Changing a nanobody against a head decoration protein

A phenylalanine on a loop of the target lies against the nanobody's CDR1 in the starting model, with an arginine, a threonine and a nonpolar patch completing much of the site. The target is a head decoration protein from Rhodospirillales. Every structure and outcome here comes from computation, and none from experiment.

Target sequence: MLDVQTYDPNELFTGSFPRHTQPMTIAAGQTLAALSVLGRETDTGALKLSDAGAADGSETPVAILLAATDTTGGAAQAPVYLAGCFNPELLVFGPGHDAATVKAAFLGTPMFLRAPL

Starting nanobody: QVQLQESGGGLVQPGGSLRLSCAASGTSSLLLYMGWYRQAPGKERELVASITDDGNTTYAESVEGRFTISRDNVKNTLYLQMNSLKPEDTAMYYCRDEIRDSWGQGTQVTVSS

Predicted structure:
């Protein structure tokens, strides 16, 4: 197993809902595994690992990171999923989040979680 | 295991063009996020361009407007069209599967008069 925190793309999607990716700013100081569940800082628009205990807006999950990303050297652009149907067993959750809390946060958005059959 | 093989490099004069190809084989698996990187002698490998499966692209500032990344999902092939080449574009060019962290063996591009 590589230290890069990779996943098998064939296991990621559990439904046919169309995917949408977008490059977005990842906040400085992050060390993020692939498929980290991200929230958005209200003041800056930057994304970081969603911590349910945060108070800067990033406590609310909004996106899923495509590949491992390290911003300890400064904020950087990285592609994220903003739409799709994903296998929650592969996701990397921040503190206070799990499949149930993230699924609830995604209600009303084009982001869906569905366990594999 | 995905296997990546680059081709299309060569010697070209400044202002010229080349088209690099990266053929993926060994699996029919999804290629969700692919990139072209380059490494000049004595320098670190740097990202040149990337593309996601839904077609979202990024480019290094030094190549934007001159290079175009594209993909052919039927042939399972990644391309880099390089126009208006400059001597500083001289490097070994690699394709990478960003998800599987797999690299090709590279193809040399040399831009000199």
């Amino acid at each position: 197993m590589l230290d890069v925190q990779t996943y098998d793309p064939n296991e990621l999607f559990t439904g046919s809902f169309p995917r949408h990716t977008q490059p977005m700013t990842i906040a400085a100081g992050q060390t993020l595994a692939a498929l980290s569940v991200l929230g958005r800082e209200t003041d800056t628009g930057a994304l970081k690992l969603s911590d349910a205990g945060a108070a800067d807006g990033s406590e609310t999950p909004v996106a899923i990171l495509l590949a491992a990303t390290d911003t300890t050297g400064g904020a950087a652009q990285a592609p994220v999923y903003l739409a799709g149907c994903f296998n929650p067993e592969l996701l990397v959750f921040g503190p206070g989040h799990d499949a149930a809390t993230v699924k609830a946060a995604f209600l009303g958005t084009p982001m869906f979680l569905r366990a594999p059959l | 295991q995905v296997q990546l093989q680059e081709s299309g490099g060569g010697l070209v004069q400044p202002g010229g063009s080349l088209r690099l190809s990266c053929a993926a084989s060994g699996t029919s698996s999804l290629l969700l996020y692919m990139g072209w990187y380059r490494q000049a002698p004595g320098k670190e490998r740097e990202l040149v361009a990337s593309i996601t499966d839904d077609g979202n692209t990024t480019y290094a500032e030094s190549v934007e407007g001159r290079f175009t990344i594209s993909r052919d999902n039927v042939k399972n092939t990644l391309y880099l069209q390089m126009n208006s080449l400059k001597p500083e574009d001289t490097a070994m060019y690699y394709c990478r599967d960003e998800i599987r962290d797999s690299w090709g063996q590279g193809t040399q591009v040399t831009v000199s008069s």

Numbering is sequential along each chain and follows no antibody scheme. Each candidate is made from the running best and compared with it.

The first candidate puts serine in place of the binder's Asn56, a CDR2 residue that hydrogen-bonds to the backbone of the target's Thr21. If serine is introduced, the predicted verdict for binding is improvement, and this becomes the running best. Ser56 only grazes the target's Thr21, Gln22 and Pro23. The hydrogen bond appears dispensable, though the contacts do not explain the gain.

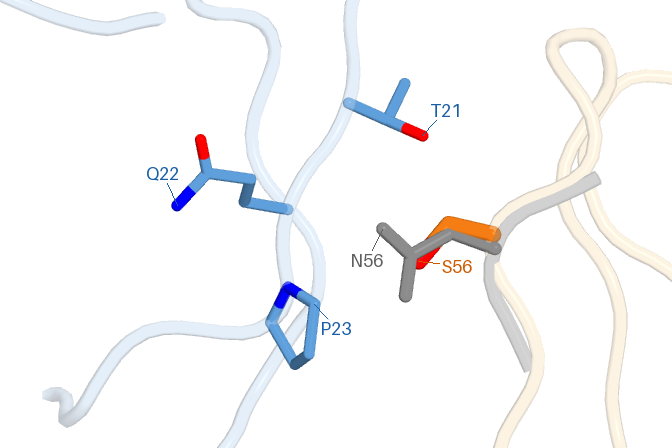
Serine in place of Asn56 near Thr21, Gln22 and Pro23, with the old side chain gray, the new one orange and target residues blue. Here and below, any dashes link polar atoms that lie close in one sampled model; the text counts only contacts that most of the models share.

The next candidate has phenylalanine in place of Leu30 and tyrosine in place of Leu32, both in CDR1, and valine in place of Ile99 in CDR3. Both leucines lie against the target's Pro9 and Phe13; Leu30 also makes a backbone hydrogen bond to Asn10, and Leu32 reaches Tyr7. Ile99 touches the target's Tyr7, Pro9 and Ala67. Bottom line on the trio: improved predicted binding, and all three carry forward.

The pose shifts. Phe30 and Tyr32 both meet the target's Phe13, Tyr32 also touches Leu12 and hydrogen-bonds to its backbone, and Val99 finds Leu35. The binder's Ser28 gains a hydrogen bond to Asp8, and its Asp53 gains contact with Phe13 and a hydrogen bond to Tyr81, while its Thr52 leaves Pro79 and its Arg100 leaves Pro9. Aromatic rings may suit Phe13, but this candidate cannot apportion the credit.

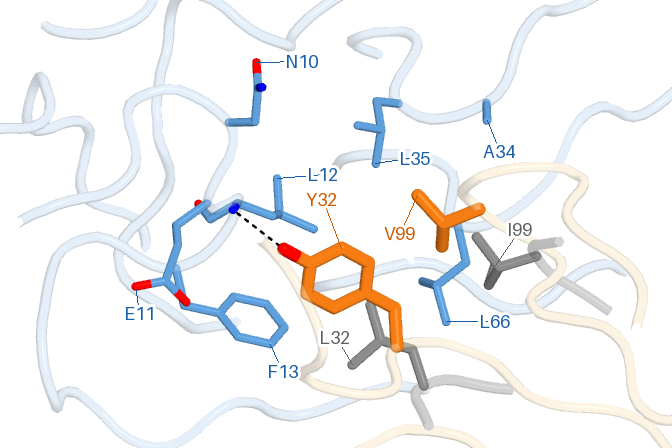
Tyrosine in place of Leu32 and valine in place of Ile99, with the target's Leu12, Phe13 and Leu35.

Next comes valine in place of Thr52, a CDR2 residue that hydrogen-bonds to the target's Thr21 and rests against it and Leu66. Predicted binding with valine worsens. Val52 keeps only the Thr21 contact, without the hydrogen bond, and the binder's Asp54 loses touch with the target's His20. Valine has nearly the shape of threonine, so the missing hydroxyl is the likely cause.

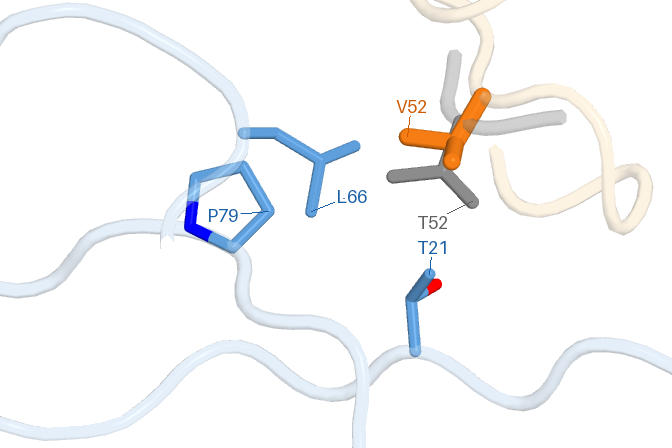
Valine in place of Thr52, with the target's Thr21, Leu66 and Pro79.

Another candidate puts arginine in place of Ser28 in CDR1, whose backbone and side chain hydrogen-bond to the target's Asp8. The arginine substitution is predicted to be about neutral for affinity, and Ser28 stays. Arg28 lies against Asp8 and forms a salt bridge with it. Trading hydrogen bonds for a charge pair seems to buy little here.

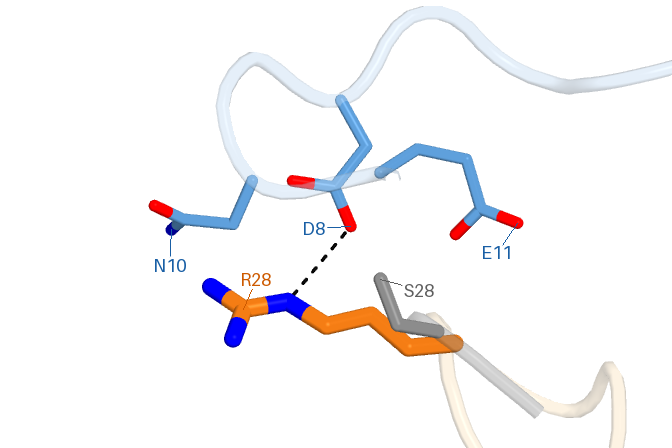
Arginine in place of Ser28, with the target's Asp8, Asn10 and Glu11.

Now leucine goes in place of Phe30, isoleucine in place of Tyr32 and threonine in place of Ser56. Phe30 touches the target's Phe13, Tyr32 holds Leu12 and Phe13, and Ser56 skims Thr21. These three in the binder: likely a poorer binder than the running best, by prediction.

The pose moves, with Leu30 and Ile32 against the target's Pro9 and Phe13, Ile32 also reaching Tyr7 and Leu66, and Thr56 hydrogen-bonding to Thr21. The binder's Thr52 regains Pro79, but the bonds to the Leu12 backbone and Asp8 go, as do the contacts of Asp53 with Phe13 and Val99 with Leu35. This resembles the starting arrangement, which seems less favorable.

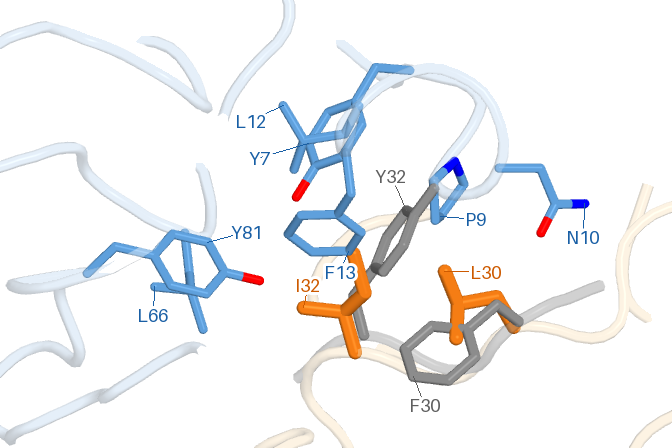
Isoleucine in place of Tyr32 and leucine in place of Phe30, with the target's Tyr7, Pro9, Leu12 and Phe13.

The following candidate has only serine in place of Tyr32, the residue that covers the target's Leu12 and Phe13 and bonds to the Leu12 backbone. Think of serine as a large downgrade to predicted binding. Ser32 touches only Phe13, which the binder's Phe30 and Asp53 both lose. New contacts from its Ser28 to Glu11, Leu31 to Arg19 and Asp54 to His20 do not compensate. Serine offers a hydroxyl, but probably lacks the reach and surface of the ring.

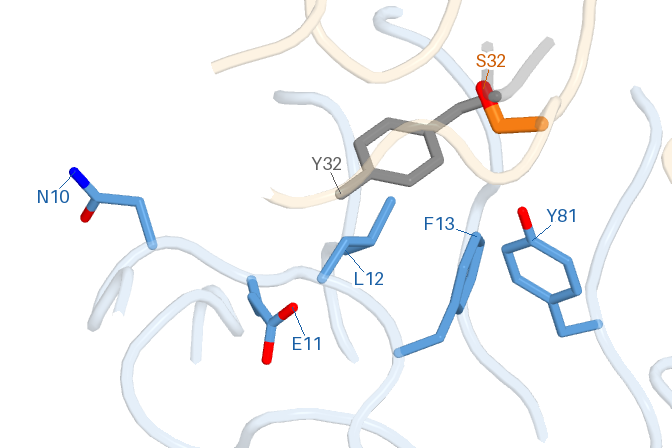
Serine in place of Tyr32, with the target's Glu11, Leu12 and Phe13.

Proline in place of Ser28, isoleucine in place of Phe30 and alanine in place of Tyr32 come together next. The old residues bond to the target's Asp8, touch Phe13, and hold Leu12 and Phe13, respectively. If these are introduced, the predicted verdict is severe impairment. Pro28 meets Asp8 without hydrogen bonds, Ile30 scarcely reaches Phe13, Ala32 keeps Phe13 alone, and the binder's Asp54 leaves His20. Losing the tyrosine could be enough, though the effects are not separated.

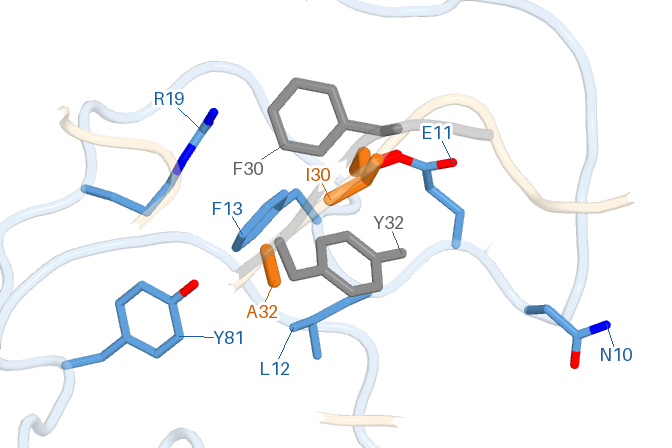
Alanine in place of Tyr32 and isoleucine in place of Phe30, with the target's Leu12 and Phe13.

Threonine in place of Ser56, which just brushes the target's Thr21, is now tried alone. Bottom line on threonine: poorer predicted binding. Thr56 makes only faint contact with the target's Thr21 and Pro23, and nothing in these contacts accounts for the loss.

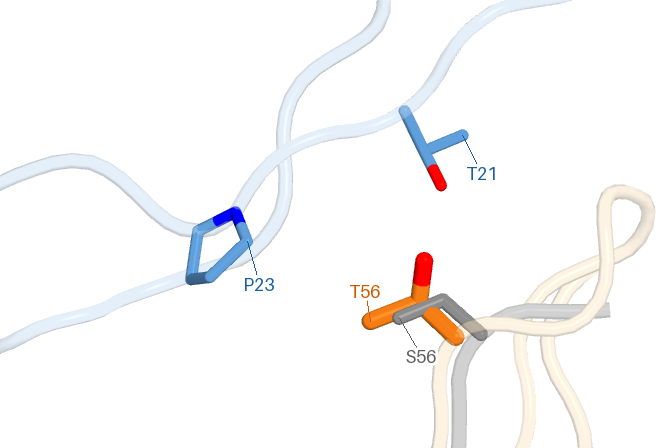
Threonine in place of Ser56, with the target's Thr21 and Pro23.

The next candidate combines methionine in place of Phe30, glutamate in place of Tyr33 and tyrosine in place of Asp53. Phe30 touches the target's Phe13, and Tyr33 in CDR1 covers Leu66, Ala67 and Pro79. Asp53 in CDR2 forms a salt bridge with Arg19, hydrogen-bonds to Tyr81 and touches Phe13. Predicted binding with this set worsens sharply. No reliable pose emerges, so new contacts are unknown. Putting a charge on a nonpolar patch and removing the partner of Arg19 are both plausible causes.

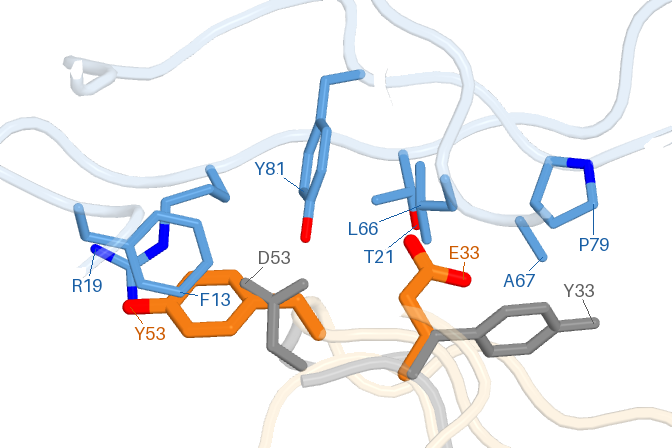
Glutamate in place of Tyr33 and tyrosine in place of Asp53, laid onto the earlier pose, with the target's Arg19, Leu66, Pro79 and Tyr81.

Leucine in place of Tyr32 restores the starting residue where the ring meets the target's Leu12 and Phe13. The leucine substitution greatly reduces predicted affinity. Leu32 still touches both, but the hydrogen bond to the Leu12 backbone is gone, the pose shifts, and the binder's Val99 loses Leu35. Taken with the serine result, this suggests that the position needs ring and hydroxyl together.

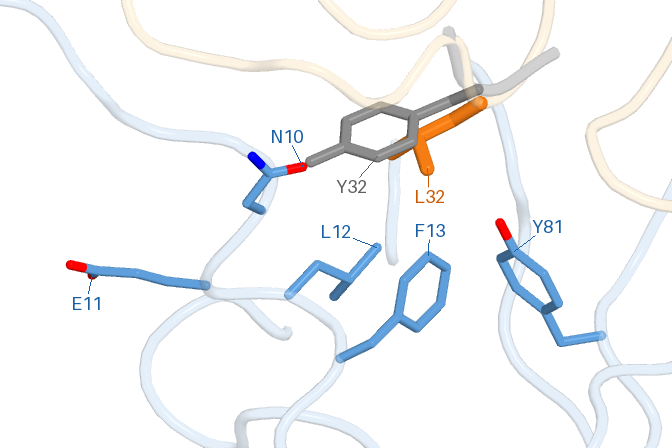
Leucine in place of Tyr32, with the target's Leu12, Phe13 and Tyr81.

Another candidate has lysine in place of Thr27 in CDR1, methionine in place of Asp53 and isoleucine in place of Glu98 in CDR3. Thr27 and Glu98 lightly brush the target's Asp8 and Ala67, respectively, while Asp53 engages Arg19, Tyr81 and Phe13. These changes in the binder: likely a far poorer binder than the running best, as computed. The complex cannot be placed with confidence. Asp53 has the most contacts to lose, making it the main suspect, though it is not changed alone.

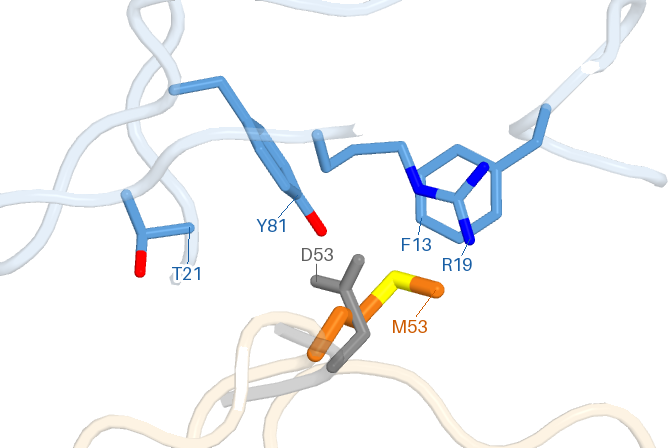
Methionine in place of Asp53, laid onto the earlier pose, with the target's Phe13, Arg19 and Tyr81.

Next are arginine in place of Ser28, glycine in place of Tyr32 and isoleucine in place of Tyr33. The serine bonds to the target's Asp8, Tyr32 holds Leu12 and Phe13, and Tyr33 covers Leu66, Ala67 and Pro79. Think of this set as a large downgrade to expected binding. Its pose is too uncertain to yield contacts. Since arginine alone is about neutral, losing the neighboring tyrosines is the likelier cause.

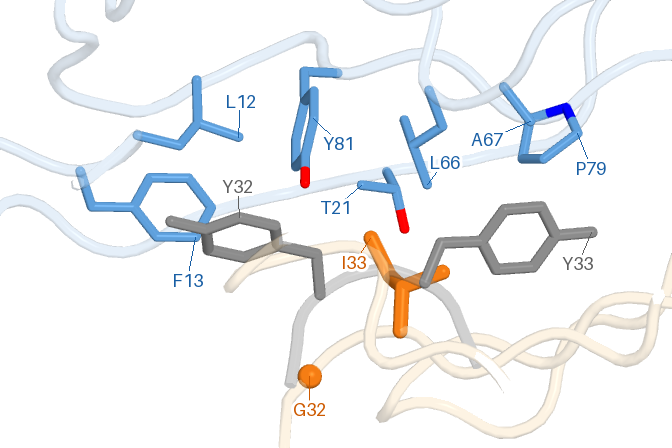
Isoleucine in place of Tyr33 and glycine in place of Tyr32, with the target's Leu12, Phe13, Leu66 and Pro79.

A further candidate has serine in place of Leu31 in CDR1, leucine in place of Tyr32 and isoleucine in place of Val99. Leu31 makes no lasting target contact, Tyr32 holds the target's Leu12 and Phe13, and Val99 touches Leu35. If these are introduced, the predicted verdict is strong impairment.

Ser31 also makes no lasting contact. In a shifted pose, Leu32 meets the target's Tyr7, Pro9 and Phe13, and Ile99 meets Tyr7, Leu66 and Ala67. The binder's Thr52 and Ser56 gain Pro79 and Thr21, respectively, but Ser28 loses its bond to Asp8, and Phe30 and Asp53 leave Phe13. Leu32 alone already costs heavily and may explain the result.

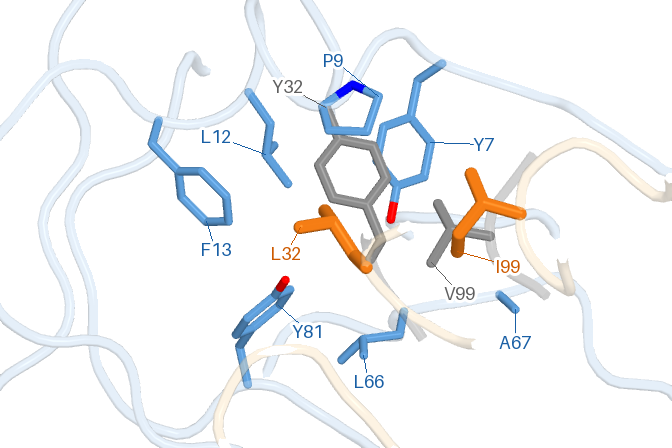
Leucine in place of Tyr32 and isoleucine in place of Val99, with the target's Tyr7, Pro9, Phe13 and Leu66.

Now glutamine goes in place of Thr52, which bonds to the target's Thr21 and touches Leu66. Bottom line on glutamine: much poorer predicted binding. No dependable pose is found. Glutamine can form hydrogen bonds but is longer, so this and the valine result suggest a spot suited to a short polar side chain.

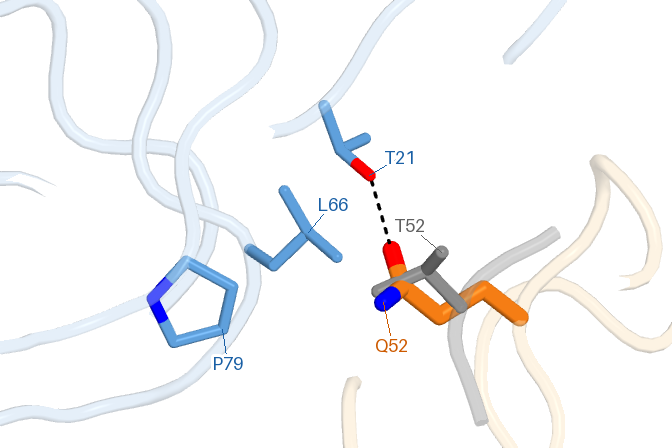
Glutamine in place of Thr52, with the target's Thr21, Leu66 and Pro79.

Then comes valine in place of Ser56, at the fringe of the target's Thr21. Predicted binding with valine improves, and this becomes the running best. Val56 only skims the target's Thr21 and Pro23, just as threonine does in the poorer candidate. Neither contacts nor size explain the difference.

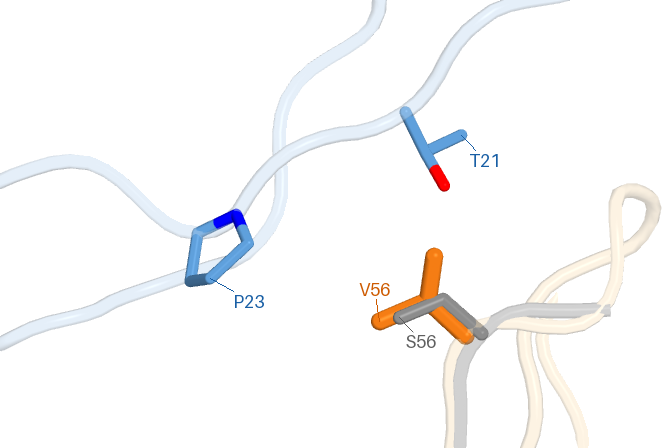
Valine in place of Ser56, with the target's Thr21 and Pro23.

The next candidate puts threonine in place of Ser28, which hydrogen-bonds to the target's Asp8. The threonine substitution is about neutral for predicted affinity, and serine stays. Thr28 has no persistent target contact, so the bond to Asp8 probably contributes little.

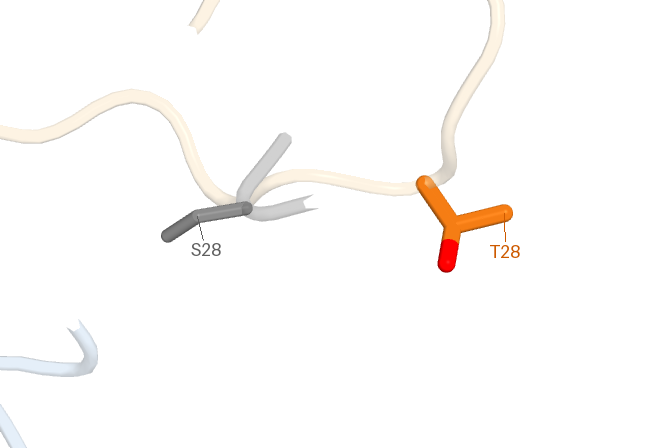
Threonine in place of Ser28, with the old binder laid onto the new pose and no target residue near enough to draw.

The best design overall carries Phe30, Tyr32, Val56 and Val99. Its predicted binding is far better than that of the starting nanobody, and its interface is modelled with confidence.

Final nanobody: QVQLQESGGGLVQPGGSLRLSCAASGTSSFLYYMGWYRQAPGKERELVASITDDGVTTYAESVEGRFTISRDNVKNTLYLQMNSLKPEDTAMYYCRDEVRDSWGQGTQVTVSS

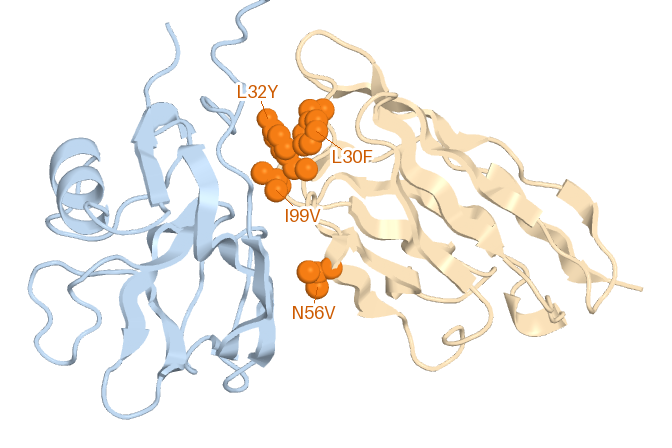
The final complex, with the target pale blue, the binder pale orange and side chains that differ from the start as orange spheres.

The predictions favor, most clearly, tyrosine at binder position 32, covering the target's Leu12 and Phe13 and hydrogen-bonding to the Leu12 backbone and, in the final model, Glu11. They also favor a short, hydroxyl-bearing threonine at 52, facing the target's Thr21 and Leu66. Smaller or aliphatic residues at 32, and valine or glutamine at 52, are best avoided.

The favored design also sets Phe30 against the target's Phe13, Tyr33 on the nonpolar patch of Leu66, Ala67 and Pro79, the acidic Asp53 against Arg19 and Tyr81, and Val99 against Leu35. These positions are changed only in combination, so their individual worth is less certain, and Asp54, which hydrogen-bonds to the target's Thr21, is never varied. At the edges, binder position 28 tolerates serine, threonine or arginine, while the predictions at 56 favor valine, then serine, over threonine or asparagine.